Student: What is the target?

Tutor: A dienelactone hydrolase domain-containing protein from an Actinomycetes bacterium, possibly just one domain of it. The structures and binding outcomes we discuss are computed, not measured.

Student: Here are the starting sequences.

Target: MGVTGFCMGGGLALLLGATSPQVRAVSAFYPAMPWADYQPEWSAYAGKVAAIHTSEGDGGSAAEPIREVAEAIGQAGGTVELFDYAGTQHAFVNDHRPEVFDAPSAQLALSRTVEEFRSALLS

Binder, a 66-residue minibinder: GITVSVTSVRAELDGLPVLSVHVDDDDFPSIVFFINPTEEELRDAVRDLRDILREIRELRRRRRAQ

Co-folded model of the target and the binder:
């Protein structure tokens, strides 16, 4: 199965990929992980796929927490893709927040998420 | 305590079934979406999510005691 989430839900999705053997694909949107002392077993990502959709306002794919997770997943033998969305802020996919909603980036990120899950879950 | 409730929402992501799980936590209110799960897979993943949150809560408790 796949797991996805936004902000803190994105962080929990990444942790579930590291914890639950039945999770095969993760799509995390501008993940927030305010629990820095929690250290999952990233080795569980071996053979799994992950996509991380970053907002520019959060520092993008260059942000240290994002780089660390991506490096850990890759070192474990997982496939990880980092996506940057220029001109975006945190929560750019949320169409109930017009001050940050970015329709073109949201459509692209969701399209990439659909492609990831169909590829990983349906073969 | 931490309450993790499963809400069966009839939703789809491009034809794939989606089920949302609500984390009712004072510090980490959030929603996690499961894509195309079997019933057994969902049950096991929700258990793992509860275990993750319990461990995070324990770490927070230790930090407050320092």
């Amino acid at each position: 199965m796949g797991v996805t989430g936004f902000c803190m839900g994105g962080g929990l999705a990444l942790l579930l990929g590291a914890t639950s053997p039945q999770v095969r694909a993760v799509s995390a949107f501008y993940p927030a992980m305010p629990w820095a002392d929690y250290q999952p077993e990233w080795s569980a990502y071996a053979g799994k796929v992950a996509a991380i959709h970053t907002s520019e306002g959060d520092g993008g794919s260059a942000a240290e927490p994002i780089r660390e997770v991506a490096e850990a997943i890759g070192q474990a033998g997982g496939t990880v893709e980092l996506f940057d969305y220029a001109g975006t802020q945190h929560a750019f996919v949320n169409d109930h927040r017009p001050e940050v909603f970015d329709a073109p980036s949201a459509q692209l990120a969701l399209s990439r998420t659909v492609e990831e899950f169909r590829s990983a879950l349906l073969s | 305590g931490i309450t993790v409730s499963v809400t069966s929402v009839r939703a789809e992501l491009d034809g794939l079934p989606v089920l949302s799980v609500h984390v009712d936590d004072d510090d980490f209110p959030s929603i996690v979406f499961f894509i195309n799960p079997t019933e057994e897979e969902l049950r096991d993943a929700v258990r793992d999510l509860r275990d993750i949150l319990r461990e995070i809560r324990e770490l927070r408790r230790r930090r407050r005691a320092q």

Where do they meet?

Tutor: In the model, the binder's third strand pairs with the target's strand at Gly2 and Thr4. Its helix lies along target Leu12, Leu15 and Leu16, reaching Tyr38, while a loop and its second strand meet the target helix bearing Phe117. All changes are to the binder, and each round builds on the baseline, the best design so far.

Student: Take p.Phe28Glu + p.Phe33Tyr. Phe28 rests on target Met8, Pro34 and Trp35; Phe33 lies over target Thr4 and Phe6. Can this variant out-bind the baseline in the model?

Tutor: No, it ties, so the baseline stays. Tyr33 keeps its contacts, including a backbone hydrogen bond to target Thr4. Glu28 only grazes target Met8, suggesting that ring is dispensable.

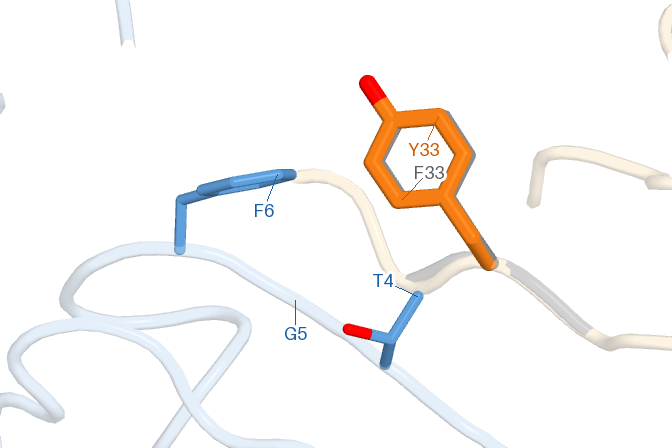
Binder p.Phe33Tyr near target Thr4 and Phe6, with the old side chain gray, the new one orange and target residues blue. Throughout, dashed lines are the polar contacts of just the one model drawn; the text counts only contacts that most of the models share.

Student: In p.Val23Tyr + p.Ile56Met, Val23 brushes target Leu12, and Ile56 contacts target Trp35 and Tyr38. Is this a poorer predicted binder?

Tutor: Yes, a poorer one. Met56 adds target Leu12 and Pro34, but Tyr23 makes no lasting contact and binder Arg63 stops packing against target Asp37. Either change could be responsible.

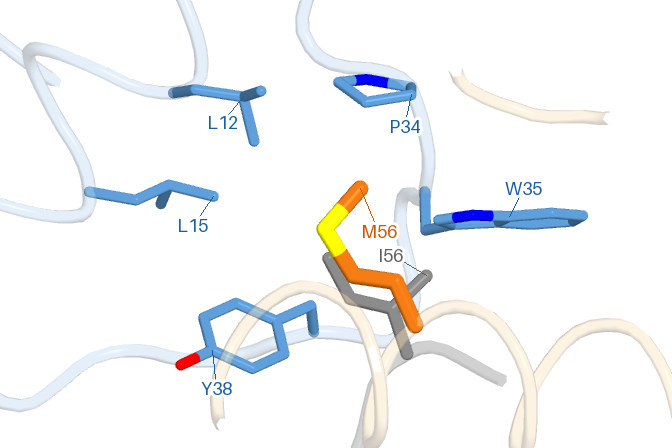
Binder p.Ile56Met near target Leu12, Pro34, Trp35 and Tyr38.

Student: Consider p.Phe33Glu + p.Leu42Ile, where Phe33 covers target Thr4 and Phe6, and Leu42 grazes target Met1. Is predicted binding lower or higher?

Tutor: Essentially the same. Ile42 drifts from the target, and Glu33 loses target Phe6 but keeps the bond to Thr4. Strand pairing uses backbone atoms, which may explain the tolerance.

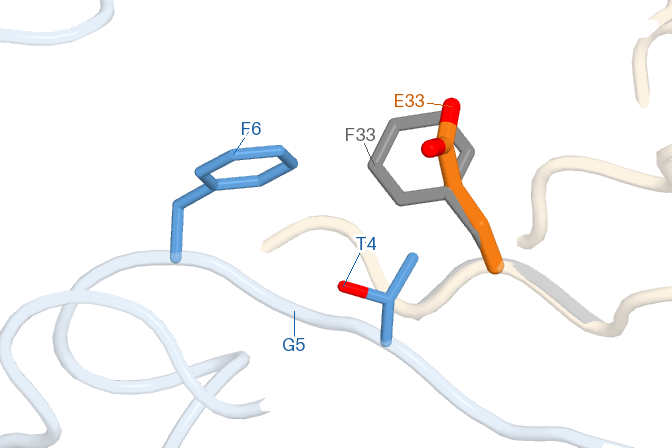
Binder p.Phe33Glu near target Thr4 and Phe6.

Student: Would p.Phe33Leu + p.Leu49Lys hurt the modelled grip? Besides Phe33's strand contacts, Leu49 sits against target Leu12 and Leu16.

Tutor: Yes, predicted binding weakens. Lys49 still meets both leucines, but binder Phe34 loses target Leu16. Leu33 gives up target Phe6, as Glu33 did without apparent cost, so I suspect the charge placed among hydrophobic side chains.

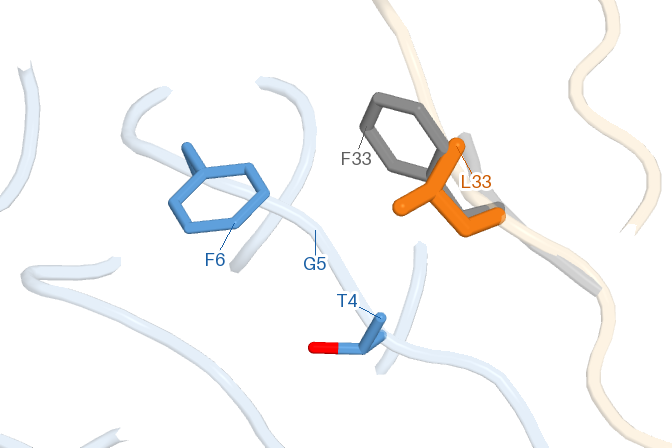
Binder p.Phe33Leu near target Thr4 and Phe6.

Student: In p.Asp48Ser + p.Glu55Gly, Asp48 touches target Thr19 and hydrogen-bonds to Ser20, while Glu55 leans on target Tyr38. The predicted consequence?

Tutor: None. Ser48 touches both residues without the hydrogen bond, and Gly55 scarcely reaches target Tyr38. Neither original interaction seems essential.

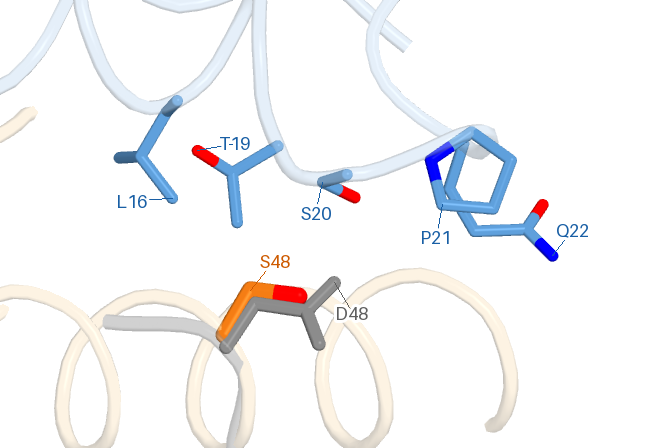
Binder p.Asp48Ser near target Thr19 and Ser20.

Student: What does p.Phe34Trp + p.Asp48Glu do to predicted affinity? Phe34 nestles against target Met1, Val3 and Leu16; Asp48 meets target Thr19 and Ser20.

Tutor: Reduces it sharply. Trp34 keeps the same neighbors, and Glu48 still bonds to target Ser20 but leaves Thr19. The contacts explain little, though both side chains grow, so crowding is plausible.

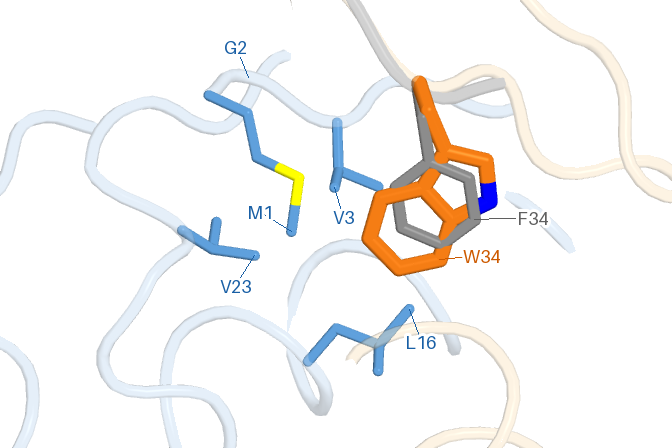
Binder p.Phe34Trp near target Met1, Val3 and Leu16.

Student: Can p.Leu16Pro + p.Glu55Val beat the baseline in the model? Binder Leu16 lies against target Phe117 and Leu122, and Glu55 against target Tyr38.

Tutor: No, it falls far short. Val55 keeps its contact, but Pro16 disengages, and binder Leu13 and Asp14 lose packing on that target helix. Proline lacks a backbone NH and suits strands poorly, so it probably distorts this segment.

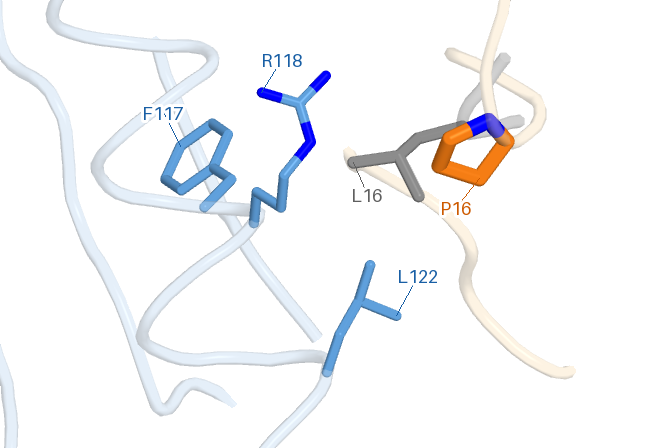
Binder p.Leu16Pro near target Phe117, Arg118 and Leu122.

Student: In p.Glu55Ser + p.Leu59Val, both original residues touch target Tyr38. Is the variant predicted to bind more poorly?

Tutor: No, equivalently. Ser55 stays on target Tyr38, while Val59 shifts to target Asp37. This edge of the site seems accommodating.

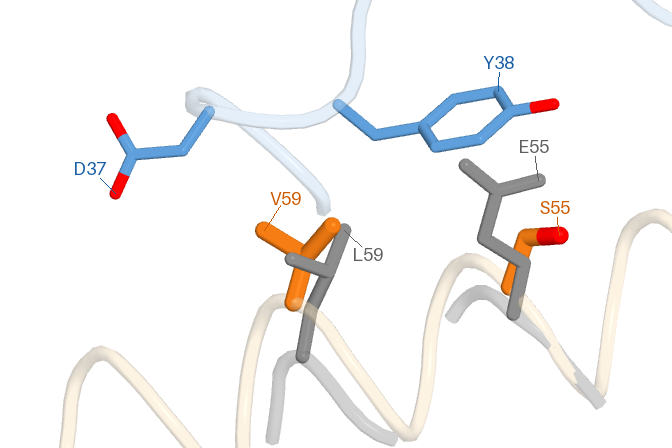
Binder p.Glu55Ser + p.Leu59Val near target Asp37 and Tyr38.

Student: With p.Asn36Phe + p.Asp48Trp, is predicted binding lower or higher? Asn36 skims target Met1, Leu121 and Leu122; Asp48 adjoins target Thr19 and Ser20.

Tutor: Much lower. Phe36 settles on both leucines and Trp48 extends to target Pro21, yet binder Leu13, Leu16 and Pro37 lose contacts with target Phe117, Leu122 and Met1, respectively. The added bulk may shift the whole binder.

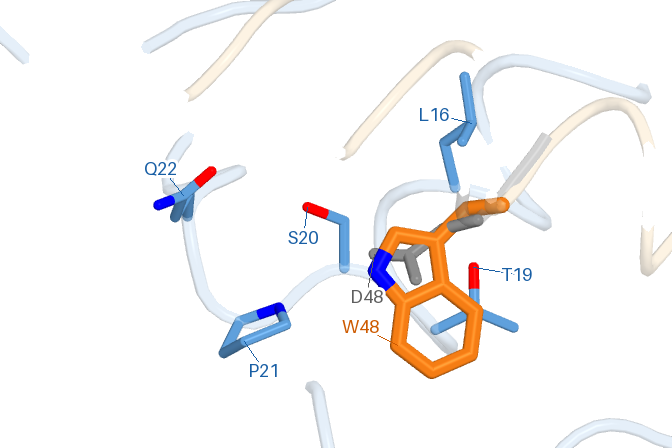
Binder p.Asp48Trp near target Thr19, Ser20 and Pro21.

Student: Would p.Leu16Glu + p.Phe28Leu hurt the modelled grip? Binder Leu16 contacts target Phe117 and Leu122; Phe28 contacts target Met8, Pro34 and Trp35.

Tutor: Yes, the prediction is far weaker. Leu28 retains target Met8 and Trp35, but Glu16 leaves target Phe117 and hardly reaches Leu122. Binder Asp14 also loses its backbone hydrogen bond to target Arg118. A carboxylate probably suits this greasy patch badly.

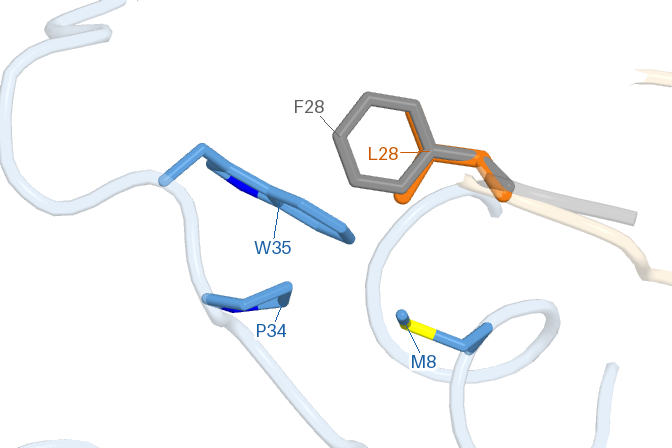
Binder p.Phe28Leu near target Met8, Pro34 and Trp35.

Student: Then p.Leu16Met + p.Leu19Val: binder Leu16 sits on target Phe117 and Leu122, while Leu19 has no stable contact. A verdict on the predicted consequence?

Tutor: Improvement. This becomes the baseline. Met16 keeps both contacts and adds target Arg118, while Val19 stays clear of the target. A longer, flexible hydrophobic chain may fit better, though Val19 could contribute through the fold.

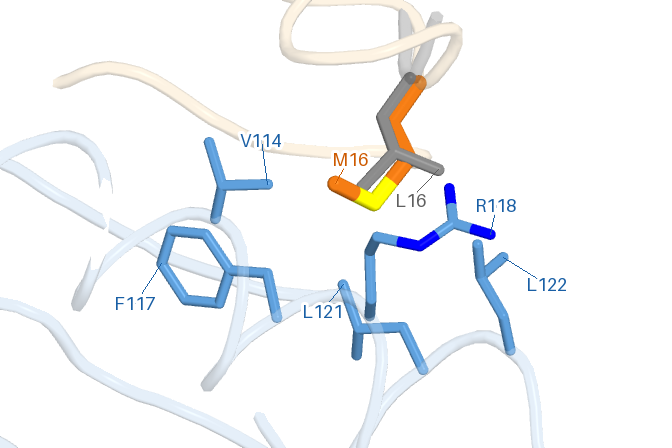
Binder p.Leu16Met near target Phe117, Arg118 and Leu122.

Student: What does p.Asn36Arg + p.Glu55Met do to predicted affinity? Asn36 brushes target Met1, Leu121 and Leu122, and Glu55 touches target Tyr38.

Tutor: Leaves it about where it was. Arg36 lies along both leucines, and Met55 meets target Tyr38, which binder Ile52 and Ile56 release. Gains and losses may cancel.

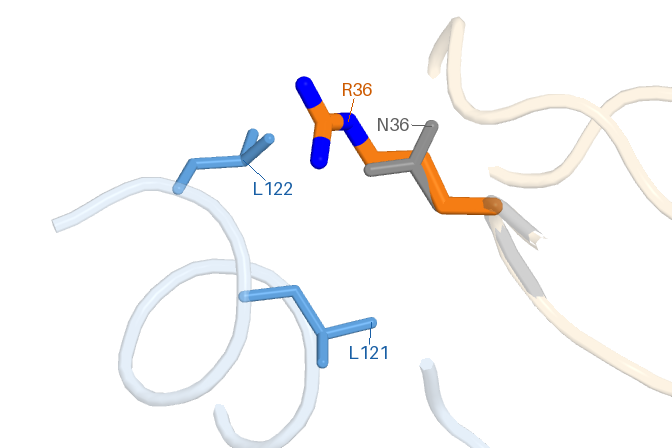
Binder p.Asn36Arg near target Leu121 and Leu122.

Student: Can p.Phe28Asn + p.Phe33Asn out-bind the baseline in the model? It replaces the rings against target Met8, Pro34 and Trp35, and against Thr4 and Phe6.

Tutor: No, it ties. Asn28 just brushes target Met8, while Asn33 loses target Phe6 but stays paired with Thr4. Again, neither ring appears necessary.

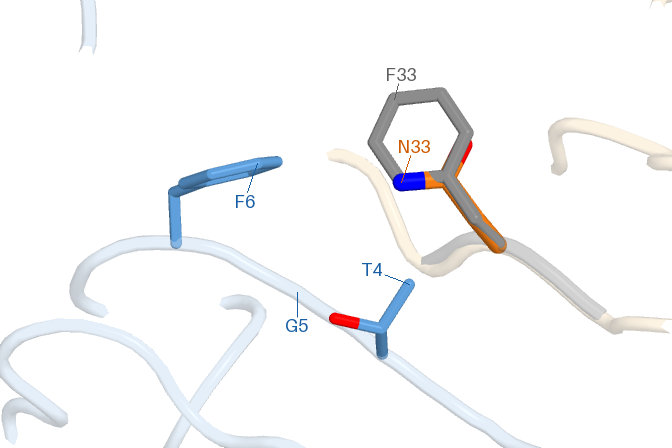
Binder p.Phe33Asn near target Thr4 and Phe6.

Student: In p.Ala45Trp + p.Ile52Leu, Ala45 grazes target Met1, Leu16 and Ser20, while Ile52 contacts target Leu15, Leu16, Thr19 and Tyr38. A poorer predicted binder?

Tutor: Yes, much poorer. Trp45 presses on target Met1, Leu52 loses target Thr19, and binder Leu49 leaves target Leu12. The large ring may wedge the helix away, though isoleucine's shape could also matter.

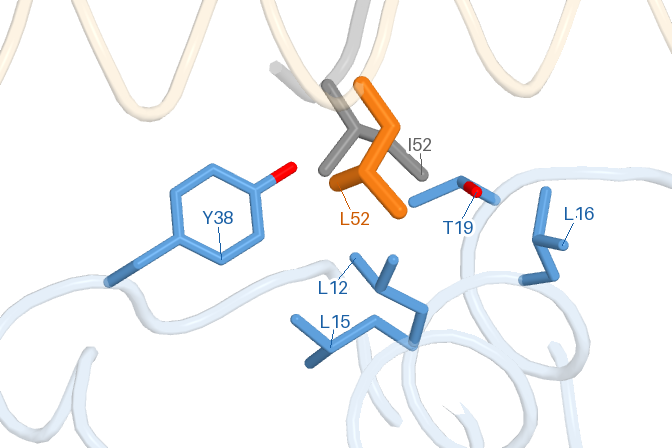
Binder p.Ile52Leu near target Leu15, Leu16, Thr19 and Tyr38.

Student: Is predicted binding lower or higher after p.Phe28Leu + p.Asp48Asn? Phe28 adjoins target Met8, Pro34 and Trp35; Asp48 bonds to target Ser20.

Tutor: Neither. Asn48 keeps that bond and adds one to target Thr19's backbone, while Leu28 holds target Met8 and Trp35. Leu28 being tolerated here points to Glu16 as the earlier problem.

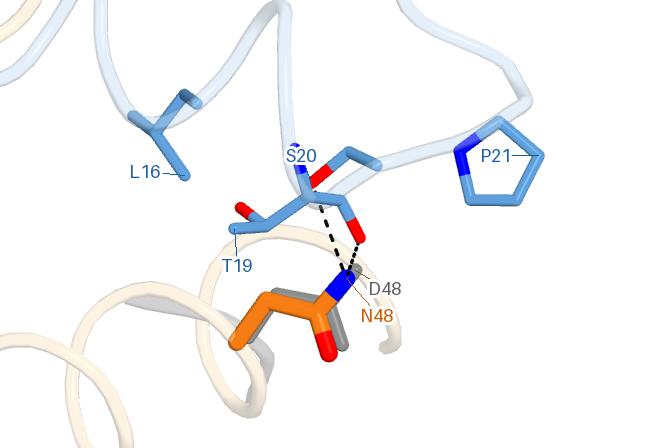
Binder p.Asp48Asn near target Thr19 and Ser20.

Student: Would p.Pro29Trp + p.Asp48Thr hurt the modelled grip? Pro29 skims target Met8, and Asp48 bonds to target Ser20.

Tutor: No, it should hold steady. Trp29 finds no lasting contact, while Thr48 rests on target Leu16, Thr19 and Ser20 without the hydrogen bond. Compactness may matter more than charge at 48.

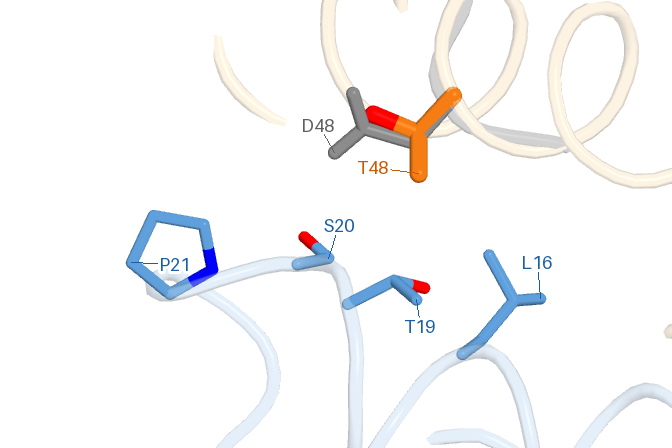
Binder p.Asp48Thr near target Leu16, Thr19 and Ser20.

Student: In p.Ala45Lys + p.Leu53Glu, Ala45 lightly touches target Met1, Leu16 and Ser20, and Leu53 covers target Leu12. The predicted consequence?

Tutor: Decline, and a large one. Lys45 hydrogen-bonds to target Ser20 and Gln22, but Glu53 abandons target Leu12, binder Asp48 loses its bond to target Ser20, and Ile52 leaves target Thr19. New polar contacts apparently cannot offset disturbed packing.

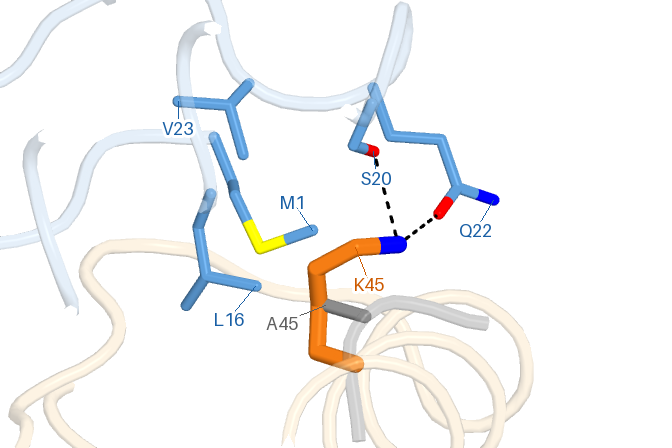
Binder p.Ala45Lys near target Met1, Ser20, Gln22 and Val23.

Student: What does p.Ser30Tyr + p.Glu41Leu do to predicted affinity? Ser30 touches target Met8; Glu41 touches target Met1 and Gln22.

Tutor: Reduces it. Tyr30 adds target Leu12 and Leu41 keeps its neighbors, while binder Pro37 loses target Met1. These contacts don't clearly explain the drop.

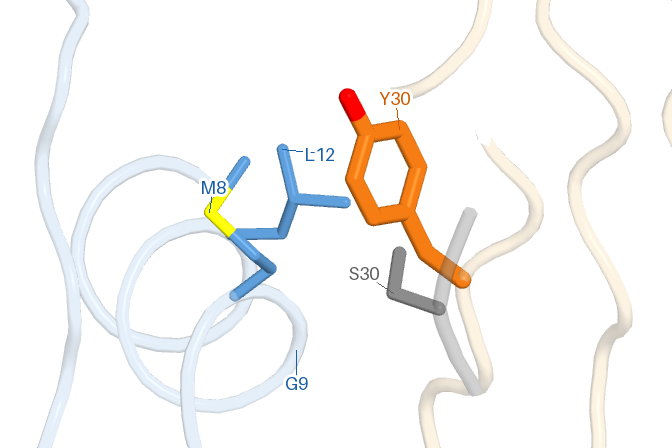
Binder p.Ser30Tyr near target Met8, Gly9 and Leu12.

Student: Can p.Asp25Leu + p.Ile31Thr out-bind the baseline in the model? Asp25 has no stable target contact, and Ile31 only grazes target Gly5 and Gly9.

Tutor: Yes, it can, and both changes are kept. Neither gains contacts itself, but binder Ser30 now hydrogen-bonds to target Gly9's backbone, while Phe28 leaves target Pro34. That bond also appears in variants that don't improve, so the cause is unclear, perhaps an adjustment of the binder's sheet.

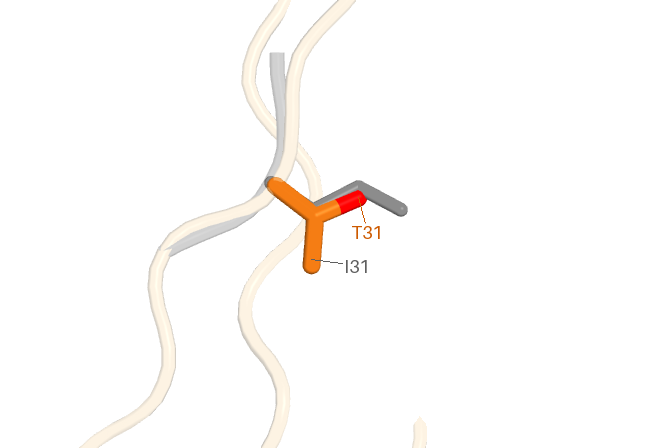
Binder p.Ile31Thr, with no target residue close enough to be drawn.

Student: Which design is best overall?

Tutor: That one, carrying p.Leu16Met + p.Leu19Val + p.Asp25Leu + p.Ile31Thr. It is predicted to bind better than the start, with a confidently modelled interface.

Final binder: GITVSVTSVRAELDGMPVVSVHVDLDDFPSTVFFINPTEEELRDAVRDLRDILREIRELRRRRRAQ

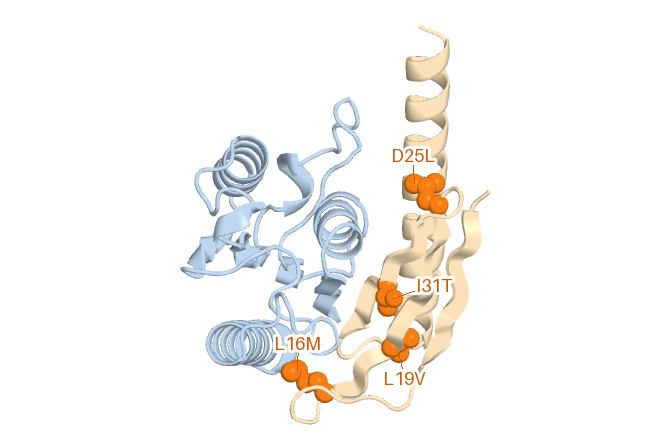
The final complex, with the target pale blue, the binder pale orange and side chains differing from the start as orange spheres.

Student: What does this target want from a binder?

Tutor: The predictions favor a strand pairing binder 33 and 35 with target Thr4 and Gly2, flanked by hydrophobic packing. On one side, binder Leu13, Met16 and Ile35 cover target Phe117, with Asp14 salt-bridging target Arg118. On the other, binder Phe34, Leu49, Ile52 and Leu53 cover the surface around target Leu12 and Leu16.

They also favor small residues at binder 45 and 48, while 28, 33 and 55 accept varied chemistry. Avoid proline at 16, charge at 16, 49 or 53, and extra bulk at 30, 34, 45 or 48. Since the changes come in pairs, each of those warnings remains an inference.